The target is a bacterial cobalt-precorrin-6A reductase.

Target sequence: MRRVLILGGTAEARALAASLTGVHVVSSLAGRVSDPRLPSGEVHIGGFGGAAGLAAWLRDHRIDRLVDATHPFAERMSASAARASQLTGVPLLALRRPGWDEEDGDDWHRVPSLPDAANALPEGARVFLTTGRRSIPVFAARTDAWFLARSVDPPEPPVPSNVEVLLARGPYTADGERALISEHRLNVLVTKDSGGTMTRAKLTAAREAGIPVIMVDRPPHPDGVQATDDVESAAAWAQG

Starting nanobody, numbered sequentially along the chain: EVQLVESGGGLVQAGGSLRLSCVASGIILSKNIMAWYRQPPGNERDWVATIFKESTAYADSVKGRFTVSRDNAKNTLYLQMNSLEPEDTATYYCWDVKNNIWGQGTLVTVSS

The two are predicted to dock like this:
Amino acid sequence: MRRVLILGGTAEARALAASLTGVHVVSSLAGRVSDPRLPSGEVHIGGFGGAAGLAAWLRDHRIDRLVDATHPFAERMSASAARASQLTGVPLLALRRPGWDEEDGDDWHRVPSLPDAANALPEGARVFLTTGRRSIPVFAARTDAWFLARSVDPPEPPVPSNVEVLLARGPYTADGERALISEHRLNVLVTKDSGGTMTRAKLTAAREAGIPVIMVDRPPHPDGVQATDDVESAAAWAQG
Amino acid sequence: EVQLVESGGGLVQAGGSLRLSCVASGIILSKNIMAWYRQPPGNERDWVATIFKESTAYADSVKGRFTVSRDNAKNTLYLQMNSLEPEDTATYYCWDVKNNIWGQGTLVTVSS
Repeated sequence: MRRVLILGGTAEARALAASLTGVHVVSSLAGRVSDPRLPSGEVHIGGFGGAAGLAAWLRDHRIDRLVDATHPFAERMSASAARASQLTGVPLLALRRPGWDEEDGDDWHRVPSLPDAANALPEGARVFLTTGRRSIPVFAARTDAWFLARSVDPPEPPVPSNVEVLLARGPYTADGERALISEHRLNVLVTKDSGGTMTRAKLTAAREAGIPVIMVDRPPHPDGVQATDDVESAAAWAQG
Repeated sequence: EVQLVESGGGLVQAGGSLRLSCVASGIILSKNIMAWYRQPPGNERDWVATIFKESTAYADSVKGRFTVSRDNAKNTLYLQMNSLEPEDTATYYCWDVKNNIWGQGTLVTVSS
């Protein structure tokens, strides 16, 4: 029976695991998450020890197909998957949901990186920062700006004096996001191009409030890795 | 179509001044986040300054020495560089953040 490893942690990874038939599925959940939704089939929790560790794991467990269904910003894991595939000859496919598209009334400014997003902020910006707790040091270095930083988990103390942390978990509503923008007099939204519907409300609120969005583009796919945004296509590929 | 053309680079002695220009066509500069970056020889492109509407921001290494400004009538972005140091030697680029458009760059060389 064919053995498939899914590098997961996303809704599309869970959907892929649920749709596979006639194969042995192992799903990897690499990150520590306070709300782990478990996919169908066998689950591996924890990391692999980089590309070499993943390559060894693929061999030891006789994996026939590798699917990278991690978050689009999981650059390190995606690079490890590409390298492990090269080292072992195990075929690799990336499964990623589509990014967001700008609509009429939006004012998006795309940047290639978190540092470029911080650099794009003018002096005195009051920023709705939604790029995760680990990004806070990059932005807080802009001591001439103020940040409302939303995250699921608290950042490591101490919290910089120009940052207010808001602990919250989605799904969010456009009304709630507009209230935050008004209450804190936020005048710029900074976000990653995550895609999907779970966290889109902030973009609607920014449009309605007439504030610009600095949108951090996804890192590029590793060279030579084929990709799809379609779970059905990924399932057909994995089954084979 | 959007085009950005930098000019005003050249050779200058340490302690000197230069003014760089970035002439834009196909956009209205006053509506966009605009930035200056520089690429020192053999190094990565570094942020220098940002302007959006009436607000500006500067990298620590240039604060107090460099001033970003624009002339809306000429659709031109400026970088006034004073008290130049050899470490300021780089190719300078203007960037239209909204459209992700860069100019071709203008070389500044600061001799010691």

All structures and binding outcomes here are computational predictions, and none has been measured.

## Candidate 1: F52T

In the binder's CDR2, Phe52 rests against target Pro122 and Pro212. With threonine there, the candidate comes out far behind in the prediction and has no reliable placement on the target. A small polar side chain probably cannot replace an aromatic ring against two prolines.

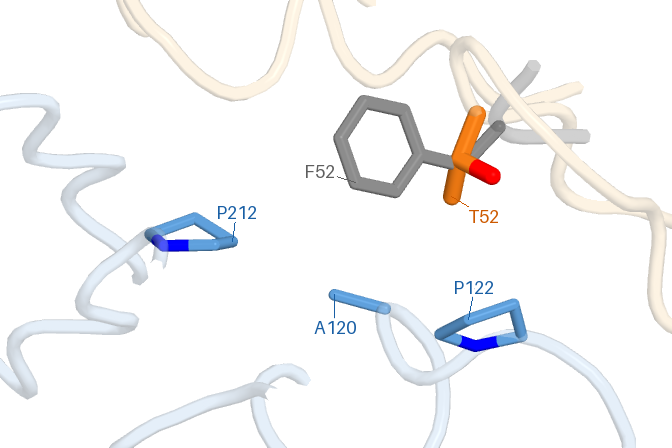
F52T, with the old side chain gray, the new one orange, and target Ala120, Pro122 and Pro212 blue. Only one of the repeated predictions is pictured each time, with dashes for its possible hydrogen bonds; only those that persist from model to model count as bonds in the text.

## Candidate 2: N100R

Binder Asn100, in CDR3, has no consistent target partner. Arginine comes out ahead in the prediction, and N100R enters the working design. Arg100 lies against target Pro112 and forms a salt bridge with Asp217, suggesting that its length and charge reach a partner asparagine cannot. Elsewhere, binder Thr50 gains packing with target Asn119, while binder Lys98 loses its hydrogen bond to the backbone of target Trp108.

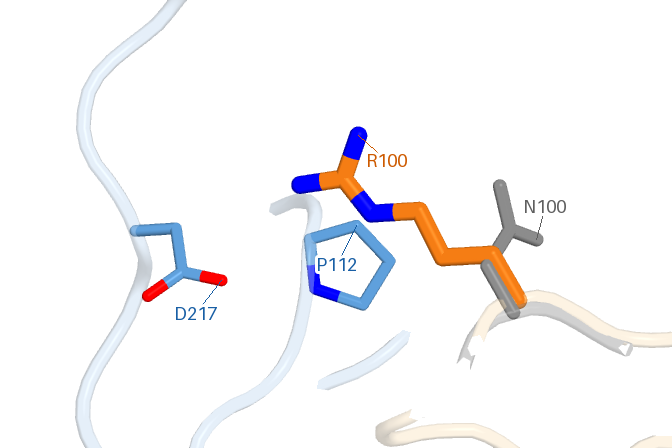
N100R near target Pro112 and Asp217, with the old binder laid onto the new pose.

## Candidate 3: I33T and R100S

Binder Ile33, in CDR1, touches target His109 and Ala120, while binder Arg100 meets target Pro112 and Asp217. Substituting both puts the candidate far behind, with no dependable pose. Reduced hydrophobic packing, the missing charge or both could be responsible.

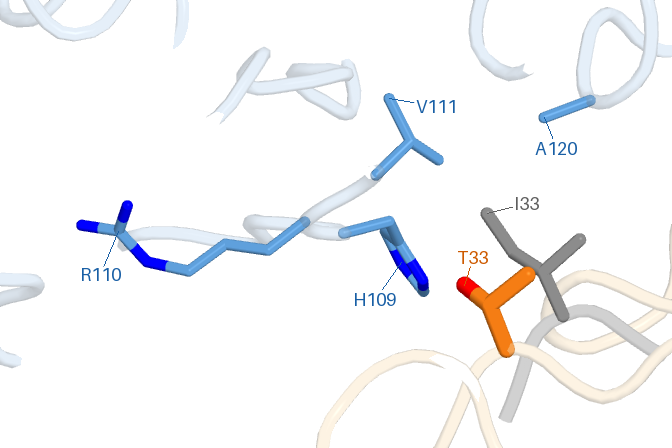
I33T beside target His109, Arg110, Val111 and Ala120.

## Candidate 4: S55V and V97I

Binder Ser55 in CDR2 contacts target Pro122, and binder Val97 in CDR3 contacts target Val111. The pair of substitutions comes out far behind. Its placement is uncertain; either larger side chain might crowd the interface, but their effects cannot be separated.

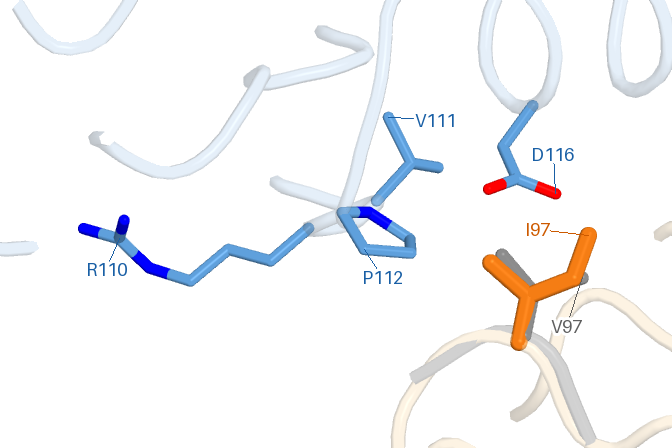
V97I laid onto the earlier pose, near target Arg110, Val111, Pro112 and Asp116.

## Candidate 5: F52T

F52T returns, now alongside Arg100. In this working design, binder Phe52 touches target His109, Pro122, Pro212 and Ile214. Threonine again falls far behind in the prediction. No convincing pose emerges, so the arginine apparently cannot compensate for the missing ring.

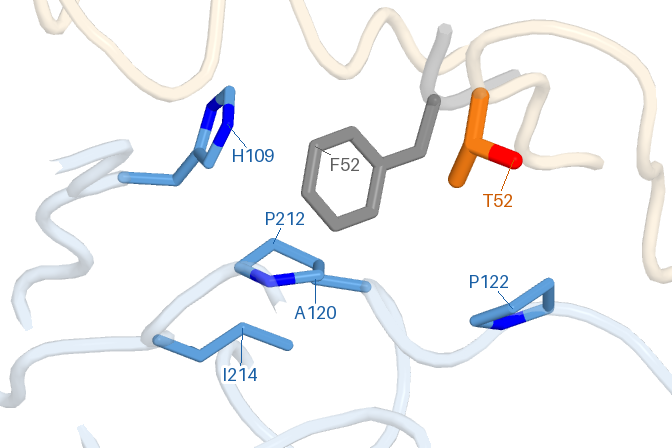
F52T among target His109, Ala120, Pro122, Pro212 and Ile214.

## Candidate 6: E54L

Glu54, in the binder's CDR2, makes no lasting target contact. The prediction places leucine far behind. It finds no steady partner either, and other contacts disappear: binder Trp47 and Thr50 lose packing with target Arg142 and Asn119, respectively, and binder Lys63 loses a salt bridge to target Asp144. The effect may be indirect, through the way the loop sits.

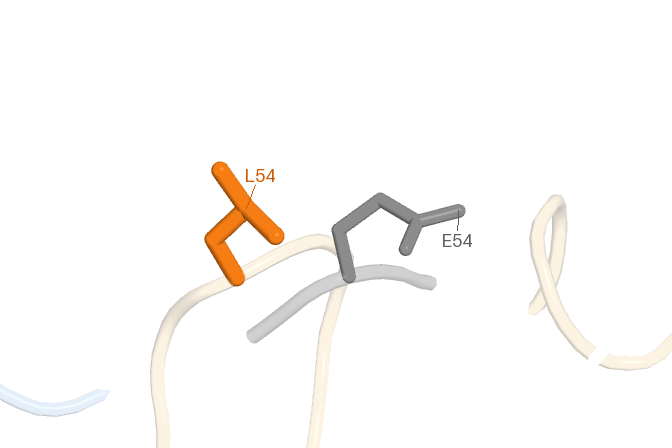
E54L, with no target residue close enough to draw.

## Candidate 7: F52P

Proline replaces binder Phe52 and its contacts with target His109, Pro122, Pro212 and Ile214. This candidate comes out far behind and cannot be placed with confidence. Although nonpolar, proline has little reach and constrains the backbone, which may distort CDR2.

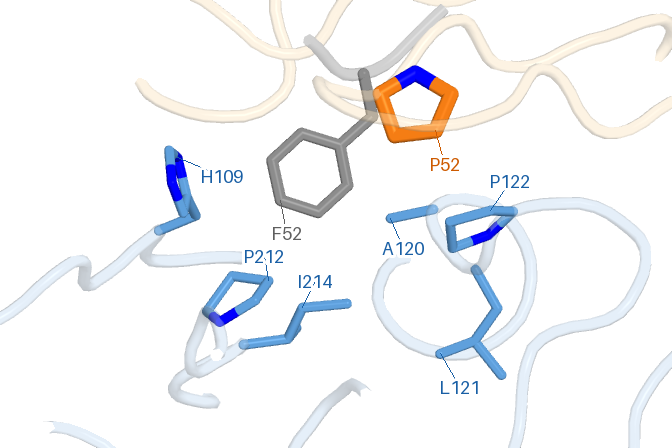
F52P laid onto the earlier pose, near target His109, Pro122, Pro212 and Ile214.

## Candidate 8: I33V

This substitution trims one carbon from binder Ile33, which lies against target His109 and Ala120. Valine lands far behind in the prediction. It touches the same residues, so the contacts do not explain the gap, though a looser fit is possible.

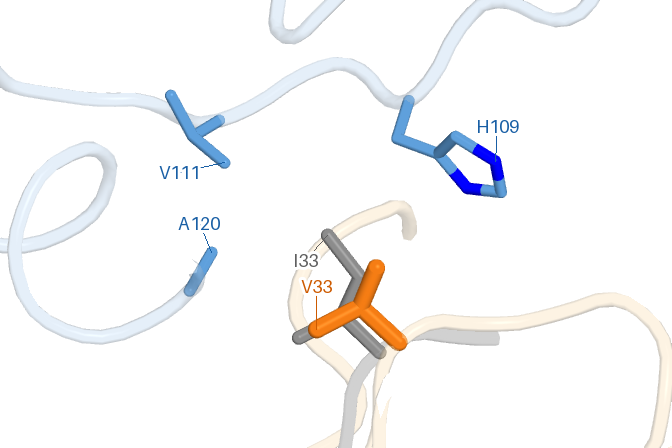
I33V beside target His109, Val111 and Ala120.

## Candidate 9: A57G

Binder Ala57, in CDR2, sits against target Pro122. Removing its methyl group leaves the candidate behind the working design. Gly57 only grazes target Pro122, Glu123 and Arg142, and binder Thr50 loses packing with target Asn119. The methyl probably fills a small space, and glycine may also loosen the backbone.

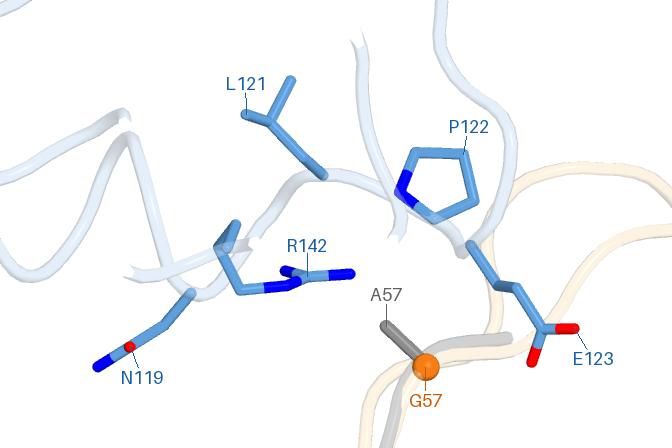
A57G near target Asn119, Pro122, Glu123 and Arg142.

## Candidate 10: V97W

Tryptophan takes the place of binder Val97, next to target Val111. The result is far behind in the prediction, without a trustworthy pose. The indole ring is plausibly too bulky to fit beside this target strand.

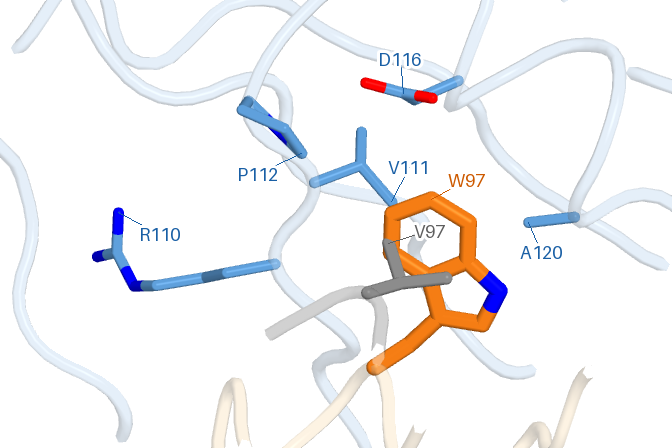
V97W near target Arg110, Val111, Pro112 and Asp116.

## Candidate 11: T56N

Binder Thr56, in CDR2, shares a backbone-to-backbone hydrogen bond with target Glu123. Asparagine comes out far behind. The bond survives, leaving the result unexplained by contacts; threonine's branched side chain may help hold the local backbone in shape.

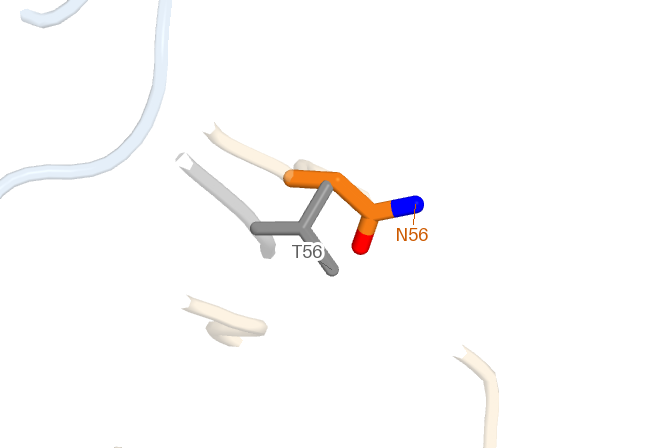
T56N, with no target residue drawn.

## Candidate 12: F52N

An amide replaces the ring of binder Phe52, which contacts target His109, Pro122, Pro212 and Ile214. The candidate trails far behind in the prediction, and its pose is unresolved. Short, polar asparagine seems poorly matched to this largely nonpolar patch.

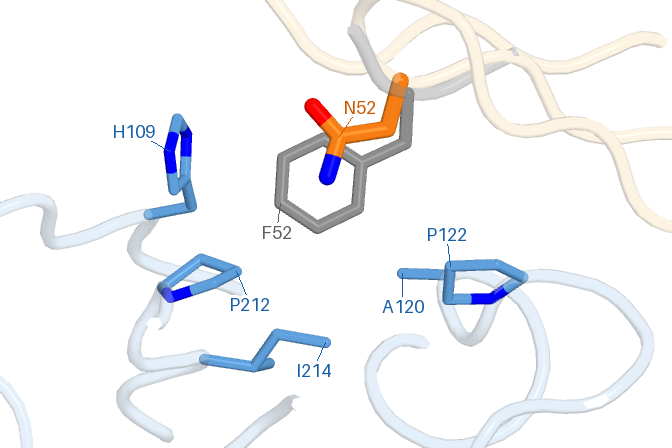
F52N laid onto the earlier pose, near target His109, Pro122, Pro212 and Ile214.

## Candidate 13: T50Y and F52H

In CDR2, binder Thr50 touches target Asn119 and hydrogen-bonds to its backbone, while binder Phe52 covers the patch around target Pro122 and Pro212. Together, the substitutions come out far behind. No reliable arrangement is found. Tyrosine may be too large and histidine too polar, but neither is tested alone.

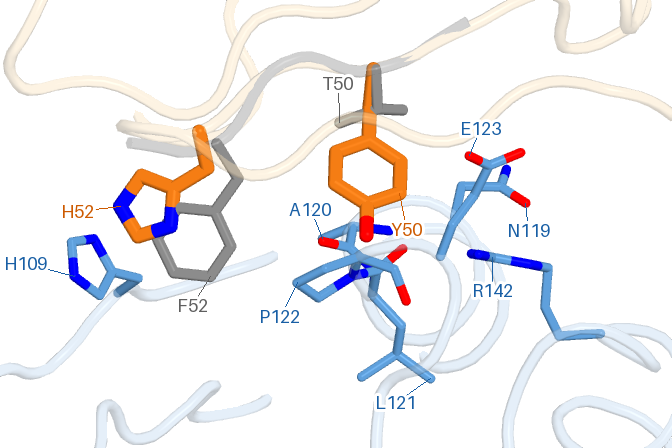
T50Y and F52H laid onto the earlier pose, near target His109, Asn119, Ala120 and Pro122.

## Candidate 14: F52M and R100F

Binder Phe52 lies on the target's proline patch, and binder Arg100 meets target Pro112 and Asp217. The prediction puts this combination far behind, with no settled pose. Methionine lacks a flat ring and phenylalanine cannot form a salt bridge, so either change could matter.

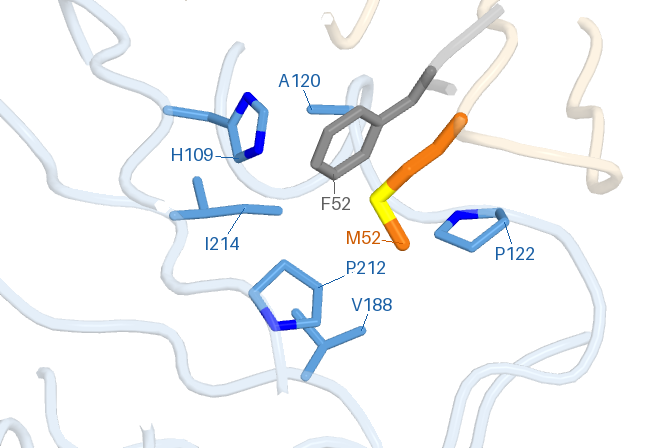
F52M among target His109, Pro122, Val188, Pro212 and Ile214.

## Candidate 15: N32S and V97T

Binder Asn32, in CDR1, has no stable target contact, and binder Val97 touches target Val111. This candidate comes out ahead in the prediction, and both substitutions join the working design.

The pose shifts. Ser32 just brushes target His109, whereas Thr97 packs against it, hydrogen-bonds to it and pairs backbone to backbone with target Arg110. Binder Ile33 reaches target Ile214, and binder Lys98 gains salt bridges to target Glu102 and Asp107. In exchange, binder Trp47 and Thr50 lose packing with target Arg142 and Asn119, and binder Lys53 loses a salt bridge to target Asp107. Threonine offers a hydroxyl at about valine's size, which may suit this strand, but neither substitution can be credited alone.

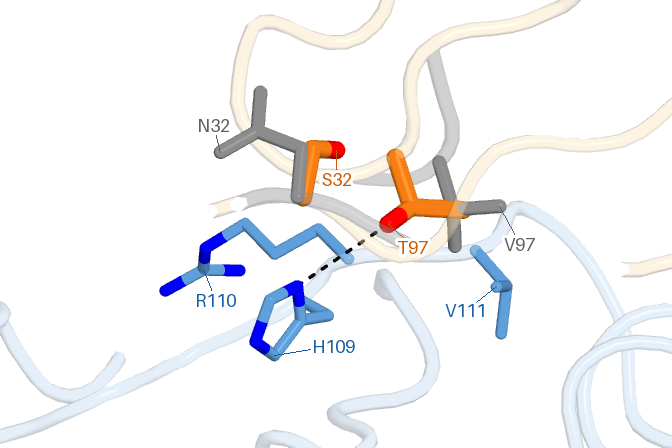
V97T and N32S near target His109, Arg110 and Val111, with the old binder laid onto the new pose.

## Candidate 16: F52D

In the shifted pose, binder Phe52 rests on target Pro212. Aspartate comes out far behind in the prediction. It scarcely reaches target Pro122, and binder Thr56 and Ala57 lose their contacts with target Glu123 and Pro122. Binder Tyr37 gains packing with target Asp116 but loses its hydrogen bond to Asn119. A charge beside the nonpolar patch probably unsettles CDR2.

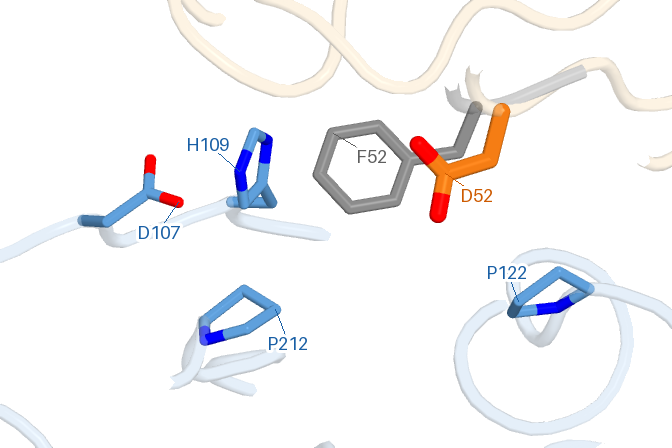
F52D near target Asp107, His109, Pro122 and Pro212.

## What the target wants from a binder

The best design is candidate 15, carrying N32S, V97T and N100R. It comes out far ahead of the start in the prediction, with a confidently modelled interface.

Final sequence: EVQLVESGGGLVQAGGSLRLSCVASGIILSKSIMAWYRQPPGNERDWVATIFKESTAYADSVKGRFTVSRDNAKNTLYLQMNSLEPEDTATYYCWDTKNRIWGQGTLVTVSS

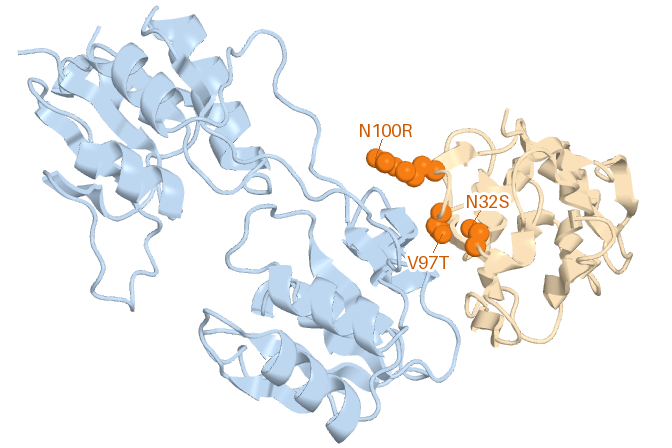
The final complex, with the target pale blue, the binder pale orange and the side chains changed by N32S, V97T and N100R as orange spheres.

The predictions favor nonpolar side chains on the target surface formed by His109, Ala120, Pro122, Pro212 and Ile214: isoleucine at binder position 33, phenylalanine at 52 and alanine at 57. Hydrogen bonds flank this patch, from binder Tyr37 to target Asp116 and Asn119, from binder Trp47 and Thr50 to the Asn119 backbone, and between the backbones of binder Thr56 and target Glu123.

In CDR3, they favor a compact residue at 97, with threonine, accompanied by Ser32, faring best. Long, positive side chains meet the target's acids, with binder Lys98 pairing with Glu102 and Asp107, and binder Arg100 with Asp217.

They argue against replacing binder Phe52, shrinking Ile33 or Ala57, or placing a bulky ring at 97. They also favor keeping Glu54 and Thr56, a reminder that a side chain can matter without a direct partner on the target.